A protein surface that mixes aromatic rings with acidic and basic side chains poses a chemical problem: a binder must shield the nonpolar parts from water without leaving polar groups buried and unpaired. Here that surface belongs to a nucleotidyltransferase domain protein from Lachnospiraceae, and the binder is a nanobody (VHH). All structures and binding changes come from a computational model that evaluates predicted interfaces, and none is measured.

Target sequence: MAKNKKDIEEKNSVPVTIKMLLDQYTEILRKIYGSHLKTVILYGSYARGDYKADSDIDIMILLDLSDIDIKQYRHELSEETFDFNMDHDLDIKPIAKSQQHFQNWVDVYPFYANVKREGVKLFDAV

Starting nanobody: QVQLQESGGGLVQAGGSLRVSCAASGRTSGIIVMAWFRQAPGKEREFLAAMLKDGKPEYGDSVRGRFTISRDYAKNSVDLQLDGLRPEDTAVYYCAADVDDDDDDPGNFDEYWGQGTQVTVSS

Computed backbone of the complex, before any changes:
């Protein structure tokens, strides 16, 4: 029996096919938000590598808009995300937040701190 | 909707102490955190301290050990005790809150800010 050279288990890295689909999703986000789109972060089980086949794909979208202005995009985001999920059999769960709000509260909320620490940037305008 | 009102700012000598208070009114049951920030002229807003809904305080690194956040249940306020004040502590001190009003998806909070209270520390 050949010794398996893959004993070094990489933490469940994002599958190449999922990464390609998330790049496509990011392009949809760029069309929705234009120059307001600053950062797209994959977080949760896919970022940690402990996802299962039925896990949500958790996405944080950081925008240079106020949270009030972000609400005006909510239906478009929801419709585009629903269509993308149906077309590709995915369960993307986006959260859109003000970049300023994230920066203000990152030292306060364990959730934001975890997203910053464990998240994988899919897009970064800087 | 939530309204935040700061009070307690003023002029104080270096080495002195000051207590700033933030009273919340309106639909306060949805508040998940109340926090203090400050902003000096020409500088970015700086996190100082927060009181989470579970009563756990968090502190910014620059003020740890000098500032103490507390909740006053009788006044429905969150207070920040400023000890060992230095001229570089001169700033407008802002109260902020995030409110989970159960209107939308998880993680989408309504952010509220007070008008600020000036703290000036003379040398």
């Amino acid at each position: 029996m050949a010794k398996n050279k893959k004993d070094i288990e990489e933490k469940n890295s994002v599958p190449v096919t999922i990464k390609m689909l998330l790049d496509q999703y990011t392009e949809i986000l760029r069309k929705i938000y234009g120059s307001h789109l600053k950062t797209v972060i994959l977080y949760g089980s896919y970022a940690r590598g402990d996802y299962k086949a039925d896990s949500d794909i958790d996405i944080m979208i950081l925008l240079d808009l106020s949270d009030i202005d972000i609400k005006q995009y909510r239906h478009e985001l929801s419709e585009e995300t629903f269509d993308f999920n149906m077309d590709h059999d995915l369960d993307i769960k986006p959260i859109a937040k003000s970049q300023q709000h994230f920066q203000n509260w990152v030292d306060v909320y364990p959730f934001y701190a975890n997203v910053k620490r464990e998240g994988v940037k899919l897009f970064d305008a800087v | 909707q939530v309204q935040l009102q700061e009070s307690g700012g003023g002029l104080v000598q270096a080495g002195g102490s000051l207590r700033v208070s933030c009273a919340a009114s309106g639909r306060t049951s949805g508040i998940i955190v109340m926090a203090w920030f400050r902003q000096a002229p020409g500088k970015e807003r700086e996190f100082l301290a927060a009181m989470l809904k579970d009563g756990k305080p968090e502190y910014g690194d620059s003020v740890r050990g000098r500032f103490t956040i507390s909740r006053d249940y009788a006044k429905n306020s969150v207070d920040l005790q400023l000890d060992g004040l230095r001229p570089e502590d001169t700033a407008v001190y802002y109260c902020a809150a995030d409110v989970d009003d159960d209107d939308d998806d998880p993680g989408n909070f309504d952010e509220y800010w007070g008008q600020g209270t000036q703290v000036t520390v003379s040398s």

Numbering is sequential along each chain, not by an antibody scheme. The site comprises the target's helical Lys71, His101, Asn104, Trp105, Phe111 and Tyr112, strand residues Ile95 and Lys97, and loop residues Asp107, Val108 and Tyr109. Mutations always refer to the binder. Each trial is built on and compared with the template, the best design so far, which is replaced only where stated.

Trial 1 tests mutant p.Ala50Leu/p.Ala96Met/p.Asp98Val; predicted target binding is diminished. In the template, Ala50 of CDR2 rests on target Val108 and Ala96 of CDR3 on target Trp105, while Asp98 hydrogen-bonds to target His101 and Tyr109. The variant cannot be placed reliably, perhaps because two small contact residues grow at once.

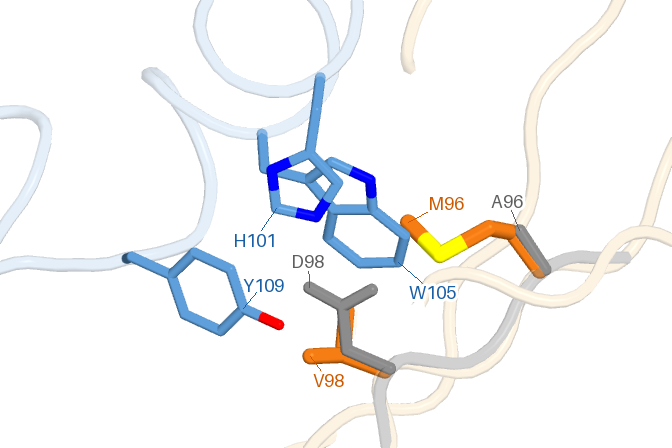
p.Asp98Val and p.Ala96Met, laid onto the template's pose near target His101, Trp105 and Tyr109, with old side chains gray, new ones orange and target residues blue. Dashes in these pictures mark polar contacts in a single prediction; only those that persist from model to model count as bonds in the text.

In trial 2, relative to the template, p.Ala35Ile/p.Phe109Met is predicted to disfavor complex formation. Ala35 of CDR1 had lain against target Trp105, and Phe109 of CDR3 against target Tyr109. No dependable pose emerges, although a branched isoleucine could plausibly crowd the indole ring.

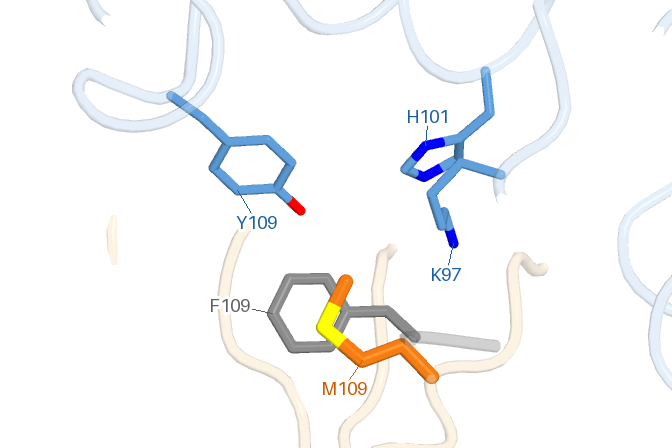
p.Phe109Met, laid onto the template's pose near target Lys97, His101 and Tyr109.

Introduced in trial 3, p.Leu52Tyr/p.Pro106Leu/p.Glu111Arg gives a predicted affinity that is compromised. In the template, Leu52 of CDR2 grazes target Val108, and in CDR3, Pro106 has no steady partner while Glu111 lies against target His101. The variant's placement is uncertain, so its contacts offer no explanation.

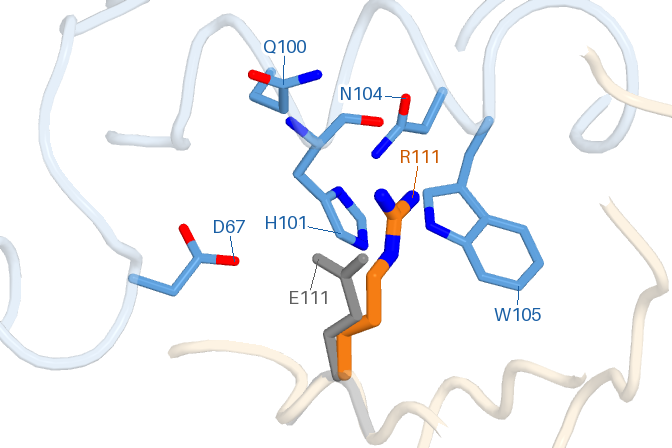
p.Glu111Arg, laid onto the template's pose near target Asp67, Gln100, His101, Asn104 and Trp105.

Trial 4 tests mutant p.Val33Ala/p.Phe109Asn/p.Glu111Ser; predicted target binding is greatly enhanced. Shortening CDR1 residue 33 keeps its contact with target Tyr109 but gives up target Trp105. Asn109 trades ring packing for a hydrogen bond to target Lys97, a backbone hydrogen bond to target Asp67 and contact with target His101. Ser111 hydrogen-bonds to target Trp105, and binder Asp105 gains a salt bridge to target Lys71. Small polar residues seem to fit this edge of the site, though credit cannot be divided among the mutations. The variant becomes the template.

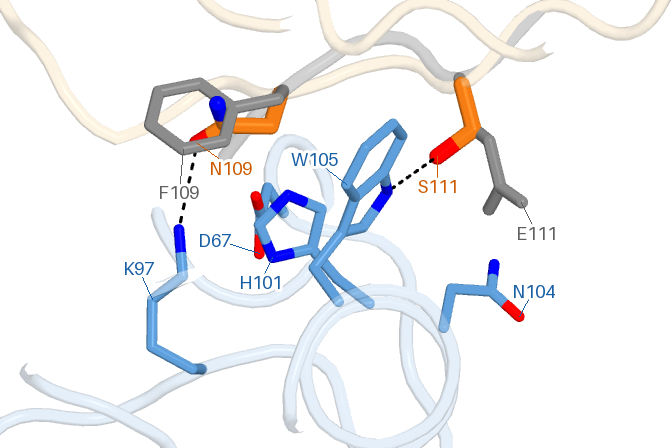
p.Phe109Asn and p.Glu111Ser near target Asp67, Lys97, His101, Asn104 and Trp105, with the preceding binder laid onto the variant's pose.

In trial 5, p.Ala33Tyr/p.Asp105Arg is predicted to strongly disfavor complex formation. Ala33 had touched target Tyr109, and Asp105 of CDR3 had paired with target Lys71 and Arg74. No reliable pose remains. Arginine would face like charges there, and tyrosine may be too large for the space at position 33.

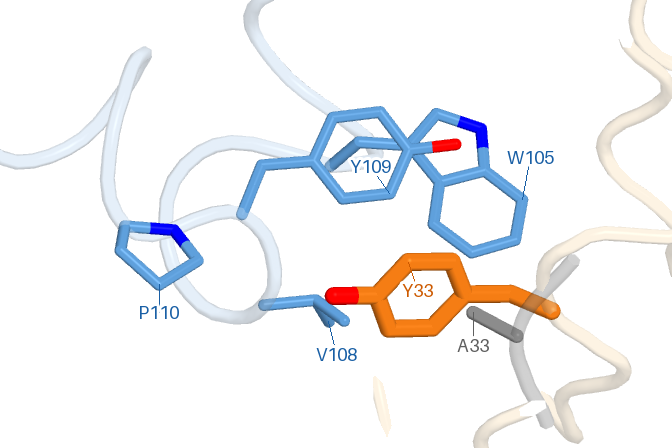
p.Ala33Tyr near target Trp105, Val108, Tyr109 and Pro110.

Introduced in trial 6, p.Ala97Ser/p.Asp98Leu/p.Ser111Trp gives a predicted affinity that is severely compromised. In the template, Ala97 of CDR3 only brushes target Trp105, whereas Asp98 and Ser111 supply hydrogen bonds. The model finds no settled arrangement. Leucine cannot make the aspartate's bonds and tryptophan needs far more room than serine, but neither effect is isolated.

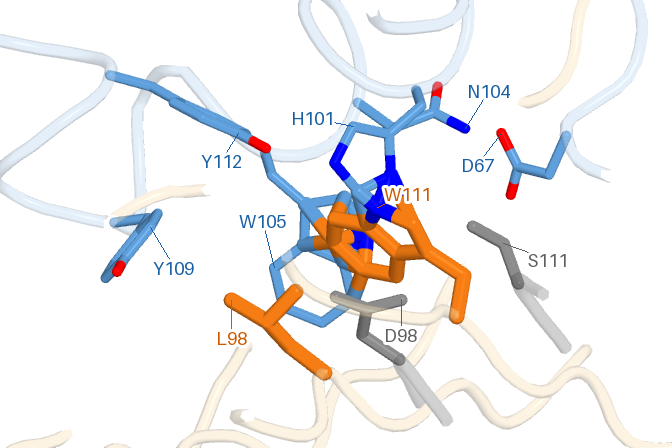
p.Asp98Leu and p.Ser111Trp near target Asp67, His101, Asn104, Trp105, Tyr109 and Tyr112.

Trial 7 tests mutant p.Ala96Val/p.Gly107Asp; predicted target binding is diminished. Val96 still meets target Trp105, but replacing Gly107 in CDR3 removes a backbone hydrogen bond to target Lys97, which the aspartate scarcely reaches. Binder Asn109 also loses its bond to that lysine, suggesting that the loop is displaced.

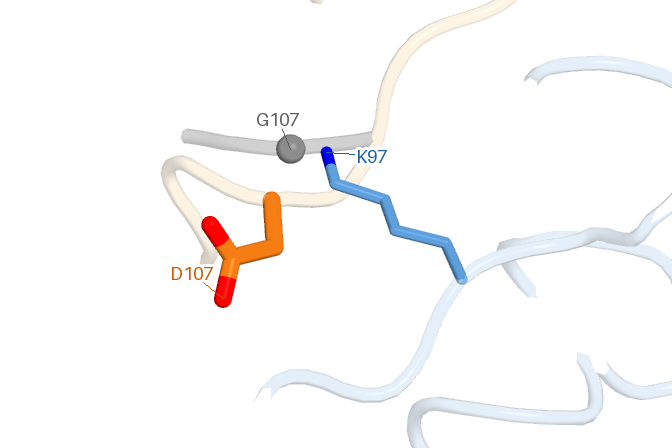
p.Gly107Asp near target Lys97.

In trial 8, p.Asp98Leu/p.Asn109Val is predicted to favor complex formation. Leu98 gives up the aspartate's hydrogen bonds but remains against target Trp105 and Tyr109. Val109 loses the link to target Asp67, packs against target Tyr109 and bonds to target Lys97 through its backbone. The pose shifts, letting binder Pro106 form a backbone hydrogen bond to target Tyr109, while binder Phe37 and Leu52 settle on target Asn104 and Val108, respectively. Covering aromatic rings with hydrocarbon probably costs less desolvation than burying a carboxylate. This variant becomes the template, and it suggests that Leu98 alone does not explain trial 6.

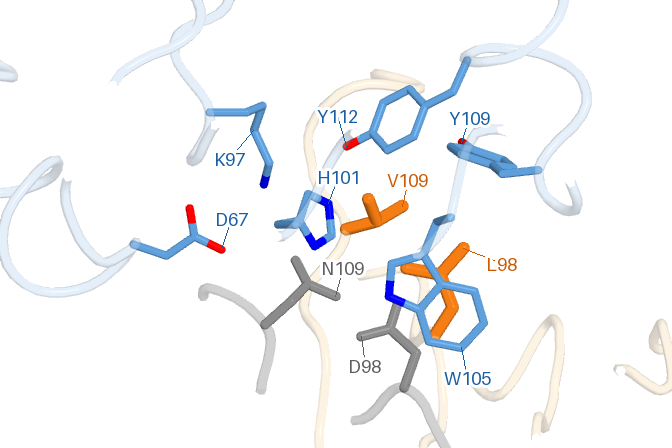
p.Asp98Leu and p.Asn109Val near target Asp67, Lys97, His101, Trp105, Tyr109 and Tyr112.

Introduced in trial 9, p.Ala96Val/p.Val109Tyr/p.Ser111Thr gives a predicted affinity that is severely compromised. In the template, these positions engage target Trp105, Lys97 and Tyr109, with Ser111 now hydrogen-bonded to both target His101 and Trp105. Every replacement is larger, and the absence of a trustworthy pose may reflect their combined bulk.

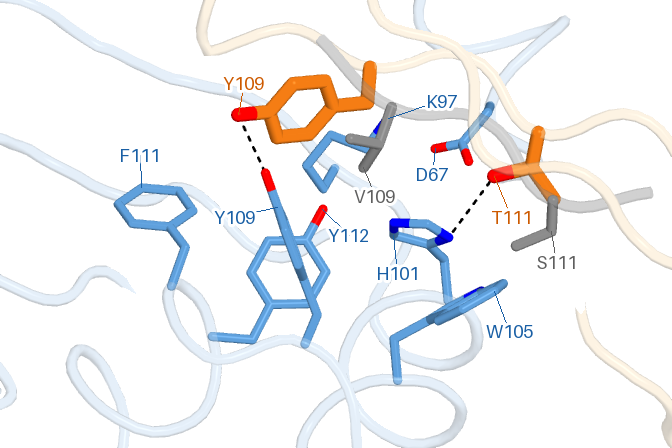
p.Val109Tyr and p.Ser111Thr near target Asp67, Lys97, His101, Trp105, Tyr109, Phe111 and Tyr112.

Trial 10 tests mutant p.Ile32Val/p.Ala96Leu/p.Gly107Pro; predicted target binding is diminished. Val32 in CDR1 and Leu96 retain their partners, target Tyr109 and Trp105. Pro107 reaches target Phe111, but the backbone hydrogen bonds from binder positions 106 and 107 disappear. Added nonpolar contact apparently does not compensate.

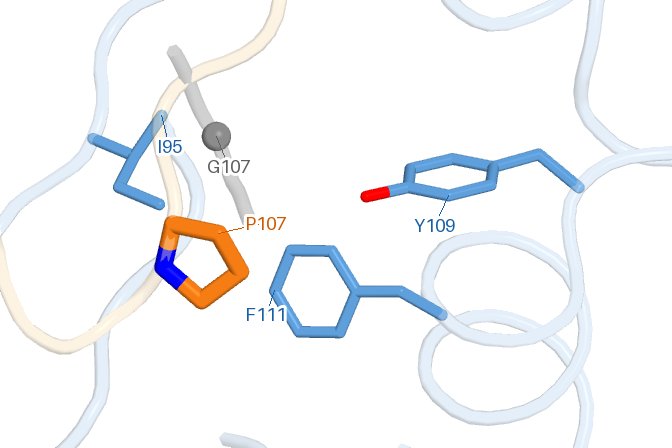
p.Gly107Pro near target Ile95, Tyr109 and Phe111.

In trial 11, p.Ala96Leu/p.Leu98Met/p.Gly107Val is predicted to strongly disfavor complex formation. The mutations alter two residues lying on target Trp105 and the glycine bonded to target Lys97. No convincing pose results; valine may be unable to adopt the glycine's backbone conformation.

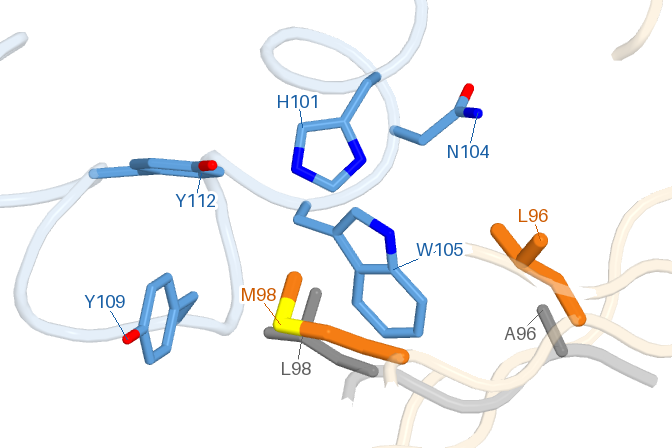
p.Leu98Met and p.Ala96Leu near target His101, Asn104, Trp105, Tyr109 and Tyr112.

Introduced in trial 12, p.Glu58Val/p.Asp100Leu/p.Asp110Glu gives a predicted affinity that is improved. Residue 58 in CDR2 skims target Asp107 both before and after. In CDR3, Leu100 makes a marginal contact with target Tyr109 where aspartate had no steady one, and Glu110 grazes target Lys71 where Asp110 had sat close to the like charge of target Asp67. With so little new packing, relief of repulsion is a reasonable inference. The variant becomes the template.

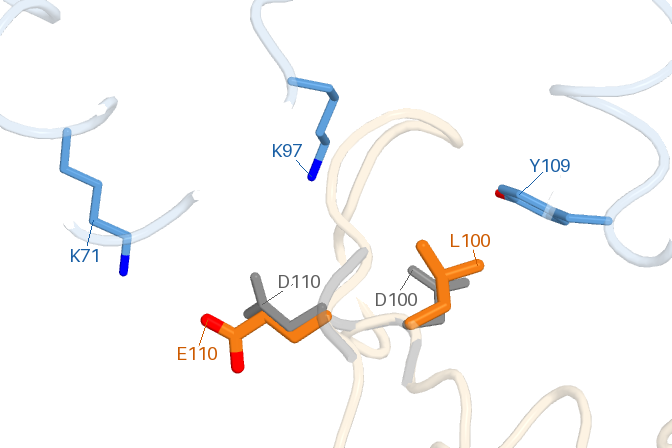
p.Asp110Glu and p.Asp100Leu near target Lys71, Lys97 and Tyr109.

Trial 13 tests mutant p.Ile32Leu/p.Leu98Phe; predicted target binding is diminished. Leu32 stays on target Tyr109, and Phe98 adds target His101 and Tyr112 to the leucine's partners, while binder Leu52 leaves target Val108. The contacts do not clearly explain the decline, but broader packing is evidently no guarantee of a better fit.

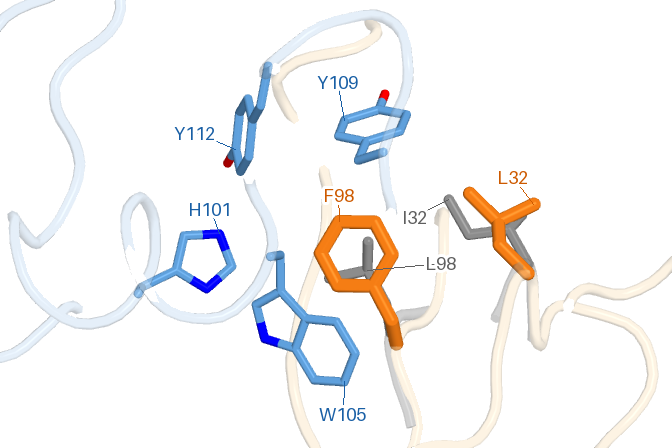
p.Leu98Phe and p.Ile32Leu near target His101, Trp105, Tyr109 and Tyr112.

In trial 14, p.Ala33Asp/p.Leu100Phe/p.Ser111Arg is predicted to strongly disfavor complex formation. Ala33 had lightly touched target Trp105 and Val108, and Leu100 target Tyr109. The variant has no reliable placement. Aspartate would bring charge to a nonpolar patch, and arginine is unlikely to reproduce serine's short-range bonds to target His101 and Trp105.

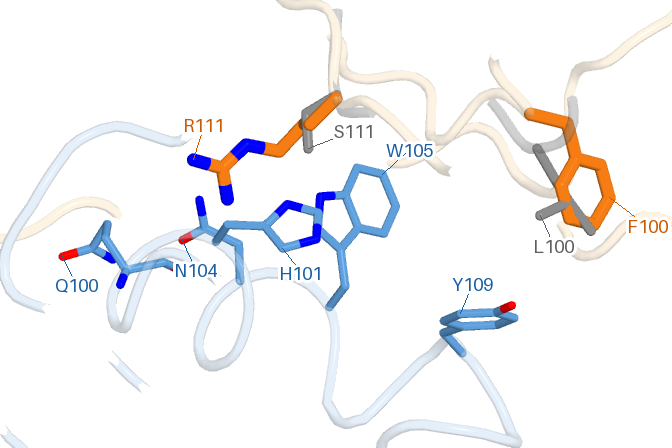
p.Ser111Arg and p.Leu100Phe, laid onto the template's pose near target Gln100, His101, Asn104, Trp105 and Tyr109.

Introduced in trial 15, p.Ala35Arg/p.Asn108His/p.Ser111Thr gives a predicted affinity that is severely compromised. Arg35 stays on target Trp105 and bonds to the backbone of target Asn104, Thr111 keeps serine's hydrogen bonds, and His108 in CDR3 loses a faint contact with target Lys97. However, framework Phe47 and Trp113 lose their hold on target Val108 and Asn104, respectively. The long, charged arginine may wedge the surfaces apart.

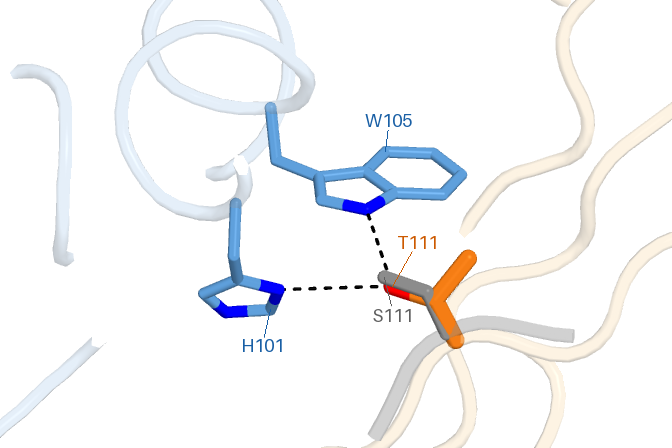
p.Ser111Thr near target His101 and Trp105.

Trial 16 tests mutant p.Leu52Tyr/p.Leu98Ala/p.Gly107Leu; predicted target binding is greatly diminished. Residue 52 moves from target Val108 to target Pro110, and Ala98 keeps target Trp105 but no longer reaches target Tyr109. Binder residues 106 and 107 again lose their backbone hydrogen bonds. New bonds from binder Asn108 and Val109 seem insufficient to offset these losses.

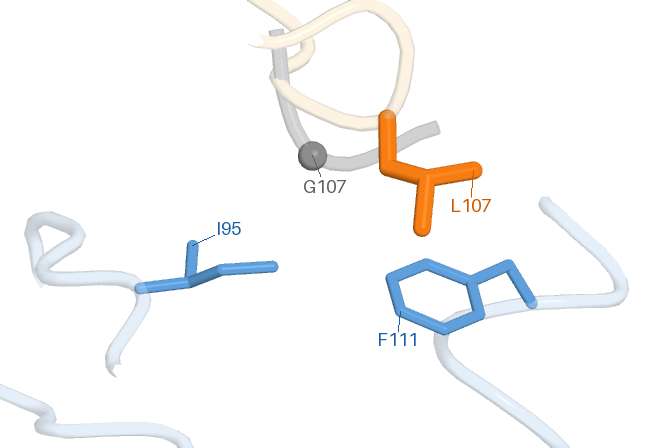
p.Gly107Leu near target Ile95 and Phe111.

In trial 17, p.Ala96Ser/p.Gly107Ala/p.Ser111Thr is predicted to disfavor complex formation. Ala107 preserves the backbone bond to target Lys97 and adds packing on target Ile95 and Phe111. Ser96 still lies on target Trp105, but Thr111 no longer hydrogen-bonds to that residue, and framework Trp113 leaves target Asn104. The cost may therefore arise around the target's tryptophan.

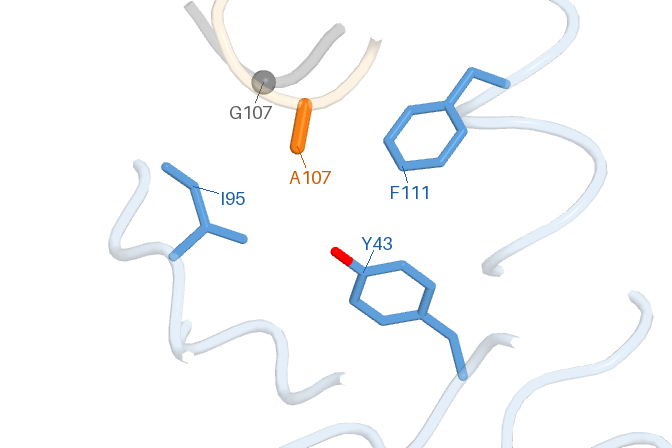
p.Gly107Ala near target Tyr43, Ile95 and Phe111.

Introduced in trial 18, p.Pro57Ala/p.Asp103Pro gives a predicted affinity that is essentially conserved. These CDR2 and CDR3 positions have no steady target contact before or after, which probably explains the tolerance. The template is retained.

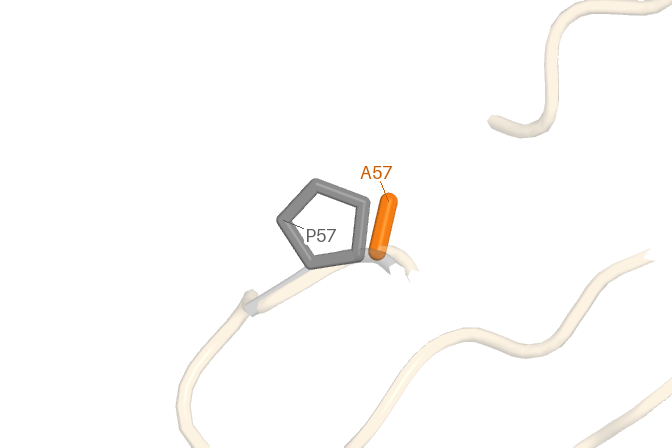
p.Pro57Ala, with no target residue close enough to be drawn.

The best design is that of trial 12, which accumulates p.Val33Ala/p.Glu58Val/p.Asp98Leu/p.Asp100Leu/p.Phe109Val/p.Asp110Glu/p.Glu111Ser. Its interface is modelled with confidence, and it is predicted to bind far better than the starting nanobody.

Final nanobody: QVQLQESGGGLVQAGGSLRVSCAASGRTSGIIAMAWFRQAPGKEREFLAAMLKDGKPVYGDSVRGRFTISRDYAKNSVDLQLDGLRPEDTAVYYCAALVLDDDDDPGNVESYWGQGTQVTVSS

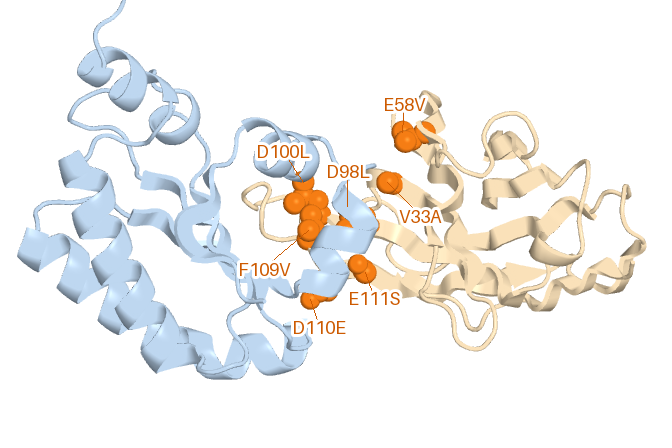
The whole final complex, with the target pale blue, the binder pale orange and side chains that differ from the start as orange spheres.

The predictions favor a close, largely nonpolar cover for target Trp105, Val108 and Tyr109. On the binder, this means alanines at 35 and 96 against the tryptophan, leucine at 98 spanning both aromatic residues, and Ile32 and Val109 against the tyrosine. Binder Phe47, Ala50 and Leu52 cover target Val108, while framework Phe37 and Trp113 rest on target Asn104. The favored polar anchors are a small serine at 111, bonded to target His101 and Trp105, and the CDR3 backbone, with Pro106 bonded to target Tyr109 and both Gly107 and Val109 to target Lys97.

The predictions argue against bulk or charge at binder positions 33, 35 and 111, against replacing Ala96 or Gly107, and against acidic side chains close to target Asp67. Because every trial combines mutations, these preferences describe recurring or plausible patterns, not isolated effects.